# Stepwise replacements in a nanobody against a YqcC-like domain-containing protein

The target was a YqcC-like domain-containing protein.

Target sequence: MKQDIPLLALLDELELQMRTLGCWQHEMPSSQALASIEPFAIDTLEPQQWLQWVFLPKIRAMINAQQPLPSGFSMAAYFEQSWQQQAQFSALIAVIRRIDQEVA

Starting nanobody (VHH; both chains numbered sequentially): EVQLVESGGGLVKPGGSLRLSCAASGFTIIEYTMAWFRQAPGKEREFVSAILFDDLTLYADSVKGRFTISRDNAKNSLYLQMNSLRAEDTAVYYCAAHDIFAFSERSTYWGQGTLVTVSS

Backbone model:
């Protein structure tokens, strides 16, 4: 298991960037939306909602439980496409790319 | 190979109880979002319940308060306790495992289903 120091810091930075951009939400999505079986919950959640309510809680929980982290996944392309030509998301996308590198 | 096997279905009268089990092999359930779905004849498959990270549990409004999802990590098994059963709960119940880290076509695995019939 990694020491998780670099990944945990990237996850904290991801949350900080989302809060700074105003895309960190107060209200949790519906149970049906969160139980989506589609990649990125593309049928029920916006990209930022998936990060906040699905990705971050799951990966943080795995680290805290000292479970093996998944490897070889890459998510940056989805966010790059979703936020195409929206310069305000460039820093957030950079953090996502760094997360992909750490889990490669 | 990933495999999910449901059991515990059967015929029960309204107001009765059943407990469904889902035995998983080929993966560790704590790495997945584990869920129950159901499909009544002639209807689309619908969400029933899910258990996420740190035992966060989710329920469809129609079953909240009557159904309880749980898991046993040591037995690699998922459960659904169904109480106060109603005729509208009649369906084939499916266990599902969703890998939120799989961004390809194969992100969800399904069991074969177990039939629950609620009838007088």
């Amino acid at each position: 298991m990694k020491q998780d120091i670099p990944l945990l810091a990237l996850l904290d930075e991801l949350e900080l960037q989302m809060r700074t951009l105003g895309c960190w939400q107060h209200e949790m999505p519906s149970s049906q939306a969160l139980a989506s079986i589609e990649p990125f919950a593309i049928d029920t959640l916006e990209p930022q909602q998936w990060l906040q309510w699905v990705f971050l809680p799951k990966i943080r929980a795995m680290i805290n439980a000292q479970q093996p982290l998944p490897s070889g996944f890459s998510m940056a392309a989805y966010f790059e496409q979703s936020w195409q030509q929206q310069a305000q998301f460039s820093a957030l996308i950079a953090v996502i790319r760094r997360i992909d590198q750490e889990v490669a | 190979e990933v495999q999910l096997v449901e059991s515990g279905g059967g015929l029960v009268k309204p107001g009765g109880s059943l407990r469904l089990s889902c035995a998983a092999s080929g993966f560790t359930i704590i790495e997945y979002t584990m869920a129950w779905f159901r499909q009544a004849p002639g209807k689309e498959r619908e969400f029933v319940s899910a258990i996420l990270f740190d035992d966060l549990t989710l329920y469809a409004d129609s079953v909240k308060g009557r159904f309880t999802i749980s898991r046993d990590n040591a037995k690699n098994s998922l459960y659904l306790q169904m109480n106060s059963l109603r005729a509208e709960d009649t369906a084939v119940y499916y266990c599902a495992a969703h890998d939120i880290f799989a961004f390809s076509e194969r992100s969800t695995y399904w069991g074969q289903g177990t039939l629950v019939t609620v009838s007088s």

All structures and binding outcomes were computational predictions, not measurements.

## 1. S107M

With S107M in place, predicted binding stayed about level, and the starting design remained the current lead. In CDR3, serine had only grazed target I37 and P39, whereas methionine packed against P39. A backbone hydrogen bond to target K58 shifted from binder I30 to E31, while I30 lost target Q67 and binder F103 lost target S74. These losses may have offset the added packing.

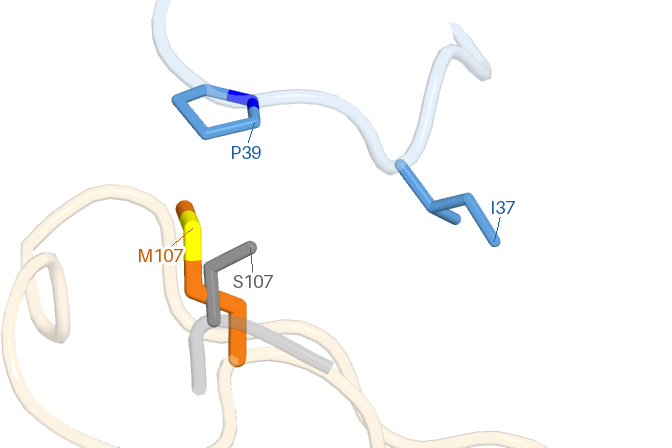
S107M near target I37 and P39, with the old side chain gray, the new one orange and target residues blue. The close-ups each come from a single predicted structure, whose polar contacts are dashed; only those that persist from model to model count as bonds in the text.

## 2. Y32L + H98N + I100L + F101V

Y32L + H98N + I100L + F101V gave a far worse predicted binder and was discarded. The variant could not be placed reliably on the target. Previously, CDR1 Y32 had brushed target K58, and in CDR3, H98 had met target I37, I100 had met V54 and K58, and F101 had lain among F55, K58, I59, M62, P70 and F73. Removing the ring from that largely hydrophobic patch was a plausible cause, although no replacement was isolated.

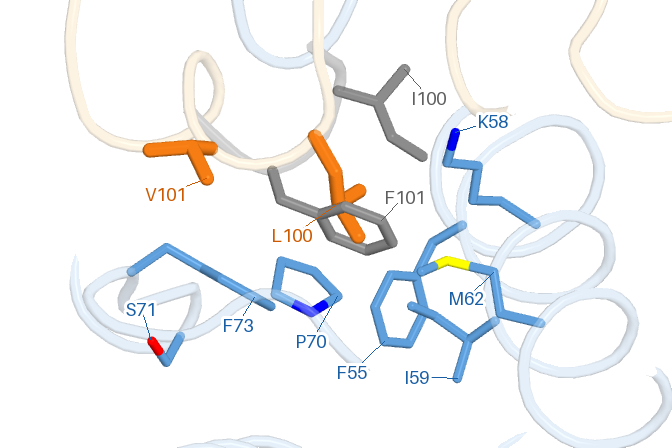
F101V and I100L with target F55, K58, I59, M62, P70 and F73.

## 3. F103W

F103W lowered predicted affinity and was not kept. Tryptophan retained this CDR3 position's packing against target F40, W50, F73, S74 and M75 and added a hydrogen bond to the S74 backbone. Binder E31 gained a backbone hydrogen bond to target K58, while binder I30 lost target Q67. The contacts did not readily explain the decline; the larger ring may have fitted this aromatic site less comfortably.

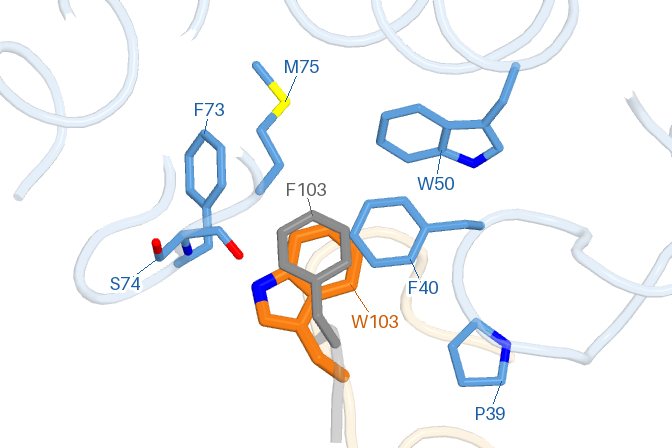
F103W among target F40, W50, F73, S74 and M75.

## 4. L58I

When introduced into CDR2, L58I was predicted to impair binding, so leucine stayed. Leucine had rested against target S31 and L34, whereas isoleucine met S31 and A35. Framework F47 lost target S31 and Q32, and binder I30 lost target Q67, although binder H98 gained target E38. Branching nearer the backbone may have disturbed how the binder sat along this target helix.

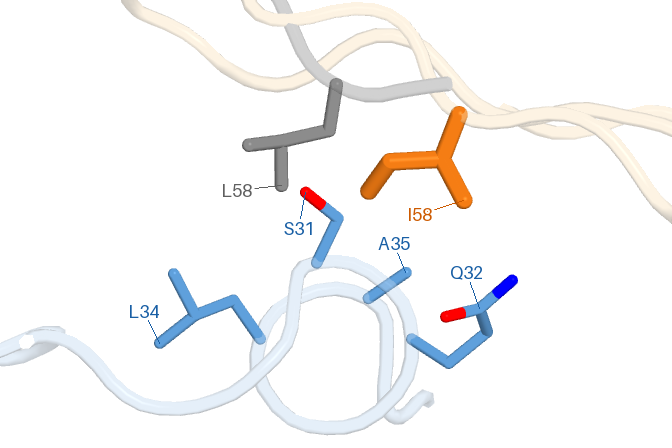
L58I beside target S31, Q32, L34 and A35.

## 5. Y32F + I100V + F101S + S107Q

Computationally, the binder carrying Y32F + I100V + F101S + S107Q bound far less favorably than the current lead and was dropped. No dependable arrangement of the complex emerged. Binder Y32 and S107 had made only marginal contacts, while I100 and F101 had packed around target K58. A small, polar serine probably could not cover the hydrophobic surface beneath F101, but the other replacements may have contributed.

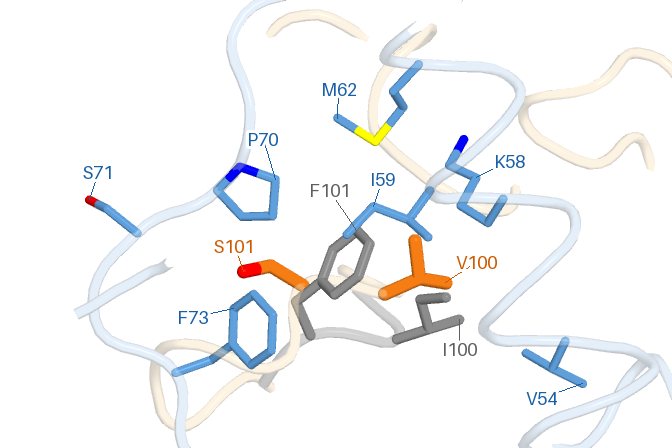
F101S and I100V, overlaid on the earlier design's pose, with target V54, K58, I59, M62, P70 and F73.

## 6. S104K

S104K made little difference to predicted complex formation and was not adopted. The CDR3 serine had skimmed target P39, and lysine found no consistent partner, suggesting that this side chain contributed little.

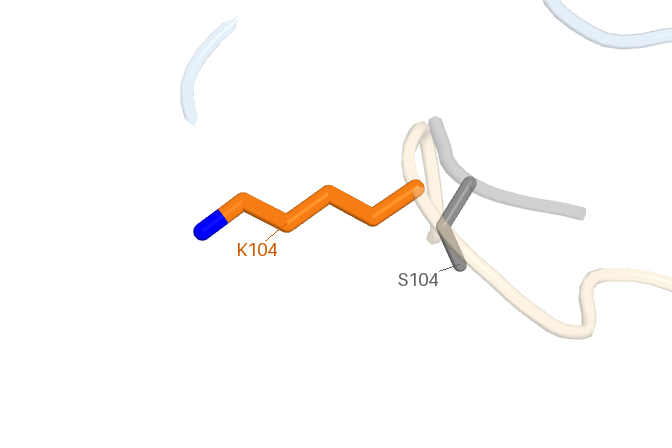
S104K, with no target residue near enough to draw.

## 7. Y59Q

With Y59Q in place, modelled binding held roughly steady, and the current lead stood. Both side chains at this CDR2 position made only glancing contact with target S31, which probably explained why the ring was dispensable.

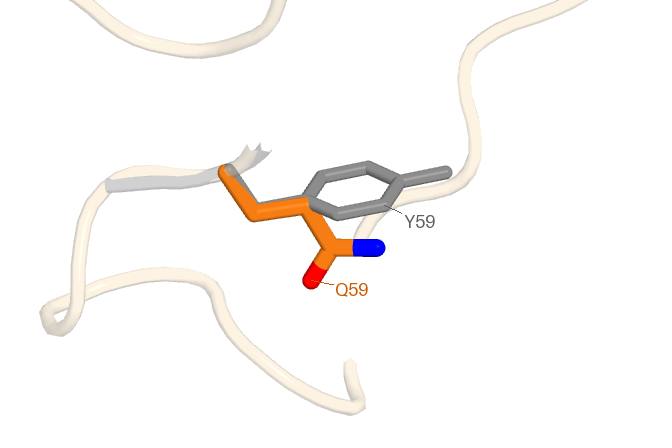
Y59Q, with no target residue within drawing range.

## 8. T108L

T108L yielded a weaker predicted binder and was rejected. The CDR3 threonine had both packed against target I37 and hydrogen-bonded to its backbone. Leucine kept only the packing, and framework W110 lost its own contact with I37. The bulkier side chain may have crowded the binder residues gathered there.

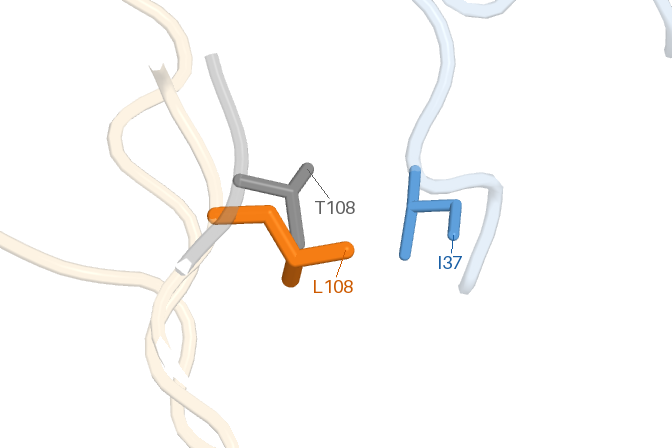
T108L beside target I37.

## 9. A102K

A102K raised predicted affinity, and the variant became the current lead. Alanine and lysine at this CDR3 position both merely grazed target P39, so direct contacts did not account for the gain.

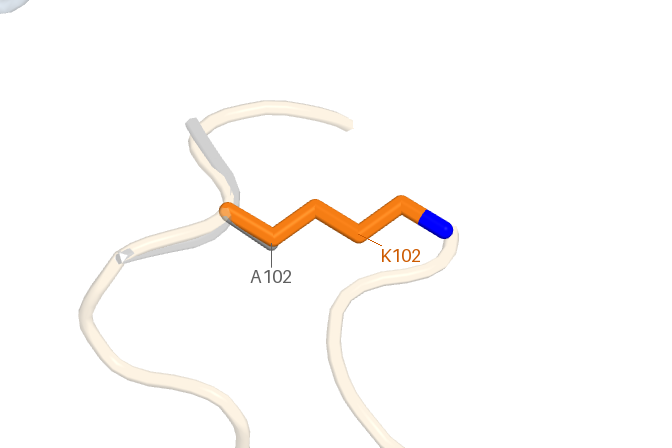
A102K, with no target residue close enough to show.

## 10. D54E + H98R + F101W + T108N

Introduced together, D54E + H98R + F101W + T108N severely impaired predicted binding and were discarded. In CDR2, E54 packed against target A61, which aspartate had only brushed, and L52 gained target L34. In CDR3, R98 kept target I37, adding a hydrogen bond to its backbone and contact with P39, while N108 kept the I37 packing but lost threonine's hydrogen bond. Binder W101 met the same target residues as phenylalanine. Added contacts thus did not ensure a better design; the enlarged side chains may have fitted poorly, but none could be singled out.

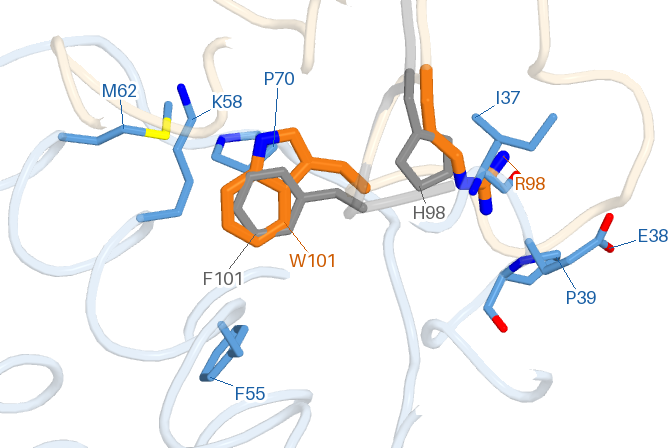
F101W and H98R with target I37, P39, F55, K58, M62 and P70.

## 11. I30Q

In the calculations, the I30Q variant bound comparably to the current lead and was not retained. The CDR1 isoleucine had packed against target Q67 and made a backbone hydrogen bond to target K58; glutamine only skimmed K58. Binder F53 meanwhile gained target A61, so the lost contacts were presumably minor or compensated.

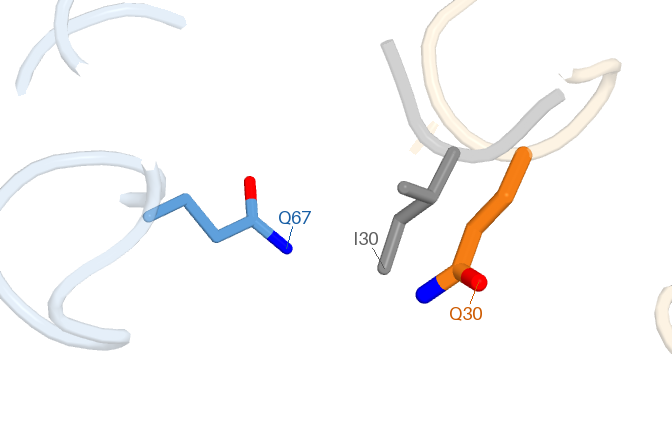
I30Q near target Q67.

## 12. T108V

T108V had no clear consequence for predicted complex formation, and threonine stayed. Valine preserved the packing against target I37 but could not hydrogen-bond to its backbone. Because valine resembles threonine in shape, this suggested that leucine's penalty in step 8 arose from size or shape more than from the missing bond.

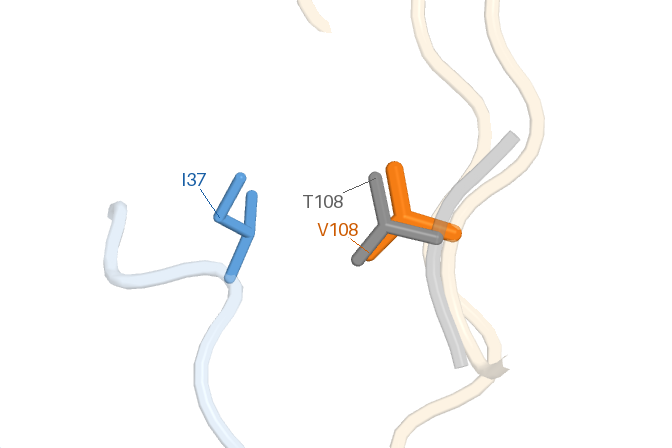
T108V beside target I37.

## 13. F53Y

With F53Y in place, predicted binding rose, and the replacement joined A102K in the current lead. Both rings at this CDR2 position lay against target P57 and K58. Tyrosine's hydroxyl offered a possible polar interaction, but the contacts at this step showed no difference that explained the gain.

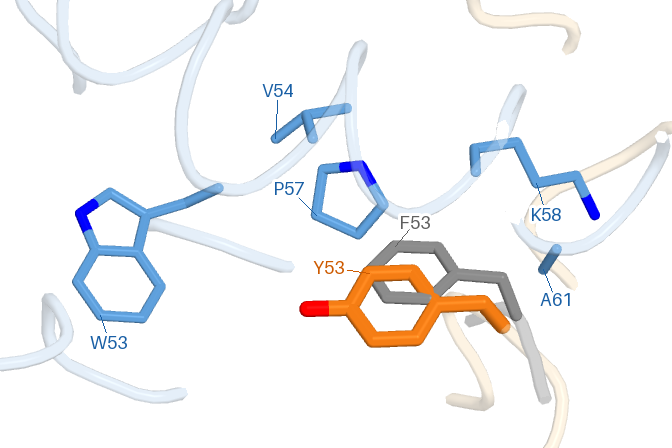
F53Y with target W53, V54, P57, K58 and A61.

## 14. T108V

T108V, retested alongside binder Y53, gave a similar predicted binder and was not kept. Valine again packed against target I37 without threonine's hydrogen bond. Binder H98, which by now also hydrogen-bonded to the I37 backbone, lost that bond too, suggesting that packing mattered more here than either bond.

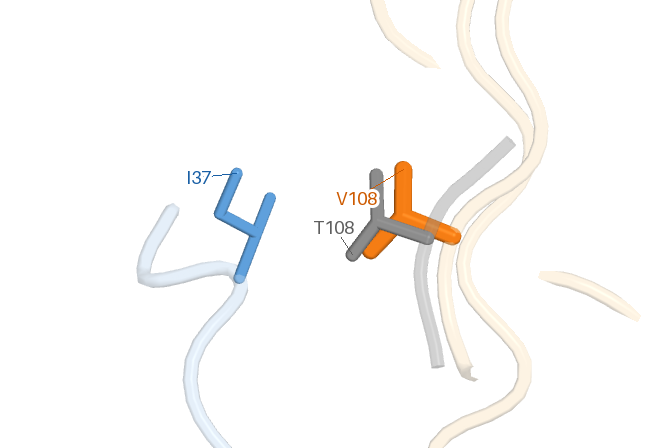
T108V next to target I37.

## 15. E31D + T33K + D54E + R106D

E31D + T33K + D54E + R106D raised predicted affinity, and all four entered the current lead. In CDR1, T33 had lacked a stable partner, whereas K33 hydrogen-bonded to the backbone of target L34 and S36. Binder D31 remained peripheral, brushing target Q67 as well as K58 and M62. Binder positions 54 and 106 made no persistent contact before or after. Lysine's long reach to backbone carbonyls was the likeliest explanation, although T33K was never tested alone.

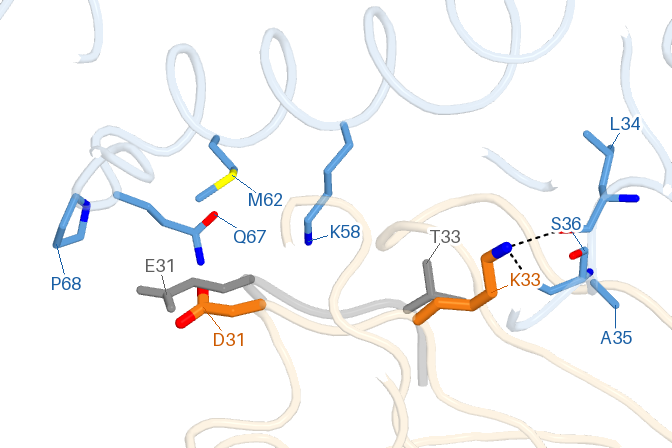
E31D and T33K with target L34, A35, S36, K58, M62 and Q67.

## 16. K33R + Y53F + F101L + S104G

When combined, K33R + Y53F + F101L + S104G greatly impaired modelled binding and were rejected. Binder R33 preserved the bonds to target L34 and S36, and G104, like serine, grazed target P39. Binder F53 gained target A61 but lost the hydrogen bond that tyrosine now made to the target W53 backbone. Binder L101 lost target K58 and M62 while gaining I59.

Elsewhere, binder H98 and T108 lost their hydrogen bonds to target I37, the backbone bond to target K58 moved from binder I30 to D31, and binder E54 gained target A61. Losing the ring at binder position 101 and the hydroxyl at 53 plausibly both contributed, but their effects were not separated.

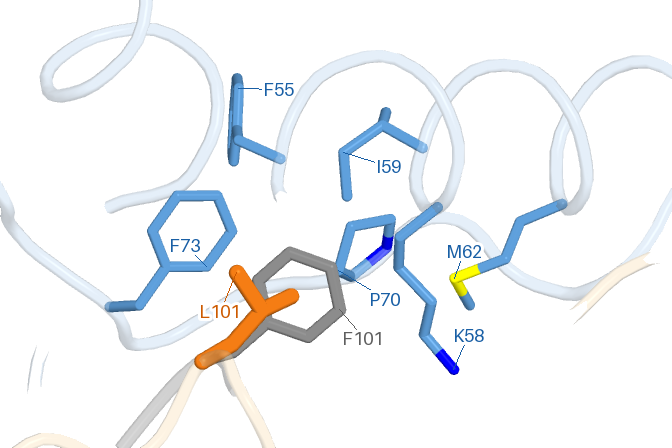
F101L among target F55, K58, I59, M62, P70 and F73.

## 17. I100V

Computationally, the binder carrying I100V bound about as well as the current lead, which was retained. The shorter side chain kept target V54 but no longer packed against K58. This tolerance suggested that I100V was not the main liability in step 5, although the background differed.

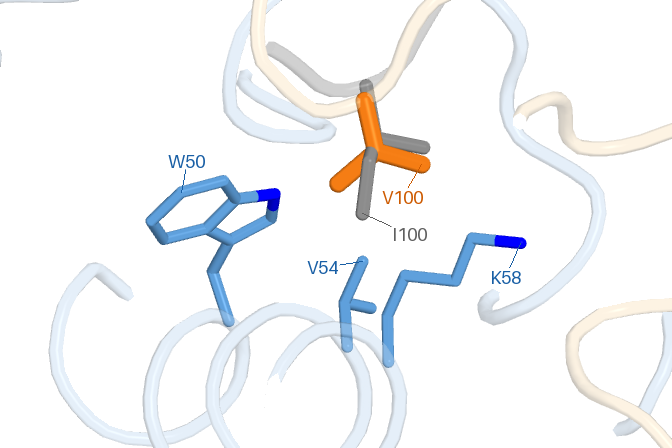
I100V with target W50, V54 and K58.

## 18. K102V

K102V left predicted complex formation essentially unchanged and was not adopted. Valine, like lysine, only skimmed target P39, while binder E54 gained target A61. The result argued against positive charge as the sole explanation for step 9.

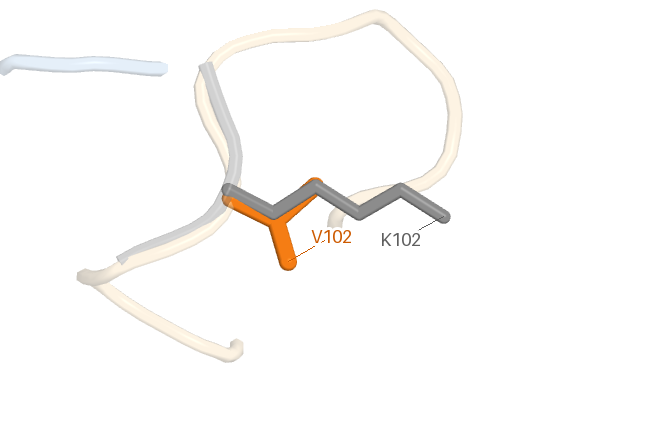
K102V, with no target residue near enough to appear.

## Final design

The best design carried E31D + T33K + F53Y + D54E + A102K + R106D. It was predicted to bind far better than the starting nanobody, with a confidently modelled interface.

Final sequence: EVQLVESGGGLVKPGGSLRLSCAASGFTIIDYKMAWFRQAPGKEREFVSAILYEDLTLYADSVKGRFTISRDNAKNSLYLQMNSLRAEDTAVYYCAAHDIFKFSEDSTYWGQGTLVTVSS

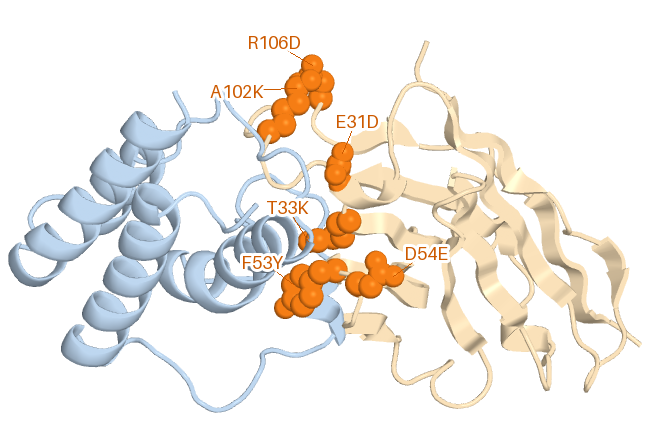
The whole final complex, with the target pale blue, the binder pale orange and side chains differing from the start as orange spheres.

## What the predictions favored

The predictions favored two CDR3 phenylalanines on largely hydrophobic surfaces: F101 against target F55, K58, M62, P70 and F73, and F103 against target F40, W50, F73, S74 and M75. Target I37 was surrounded by binder F37, H98, W110 and a compact, branched residue at 108, either threonine or valine. Isoleucine or valine at binder position 100 covered target V54, while binder L58 and F47 lay along the target helix spanning S31 to A35.

Around this core, the models preferred tyrosine at binder position 53, which packed against target P57 and K58 and reached the W53 backbone. A long hydrogen-bond donor at binder position 33 probably helped by engaging the backbone of target L34 and S36. At binder position 102, lysine outperformed alanine for unclear reasons, and valine did about as well as lysine. Binder positions 30, 59, 104 and 107 tolerated the single replacements tried.

The predictions disfavored tryptophan at binder position 103, leucine at 108 and isoleucine at 58. Every variant lacking F101 fared far worse, so replacing it appeared best avoided, although it was only ever changed alongside other residues.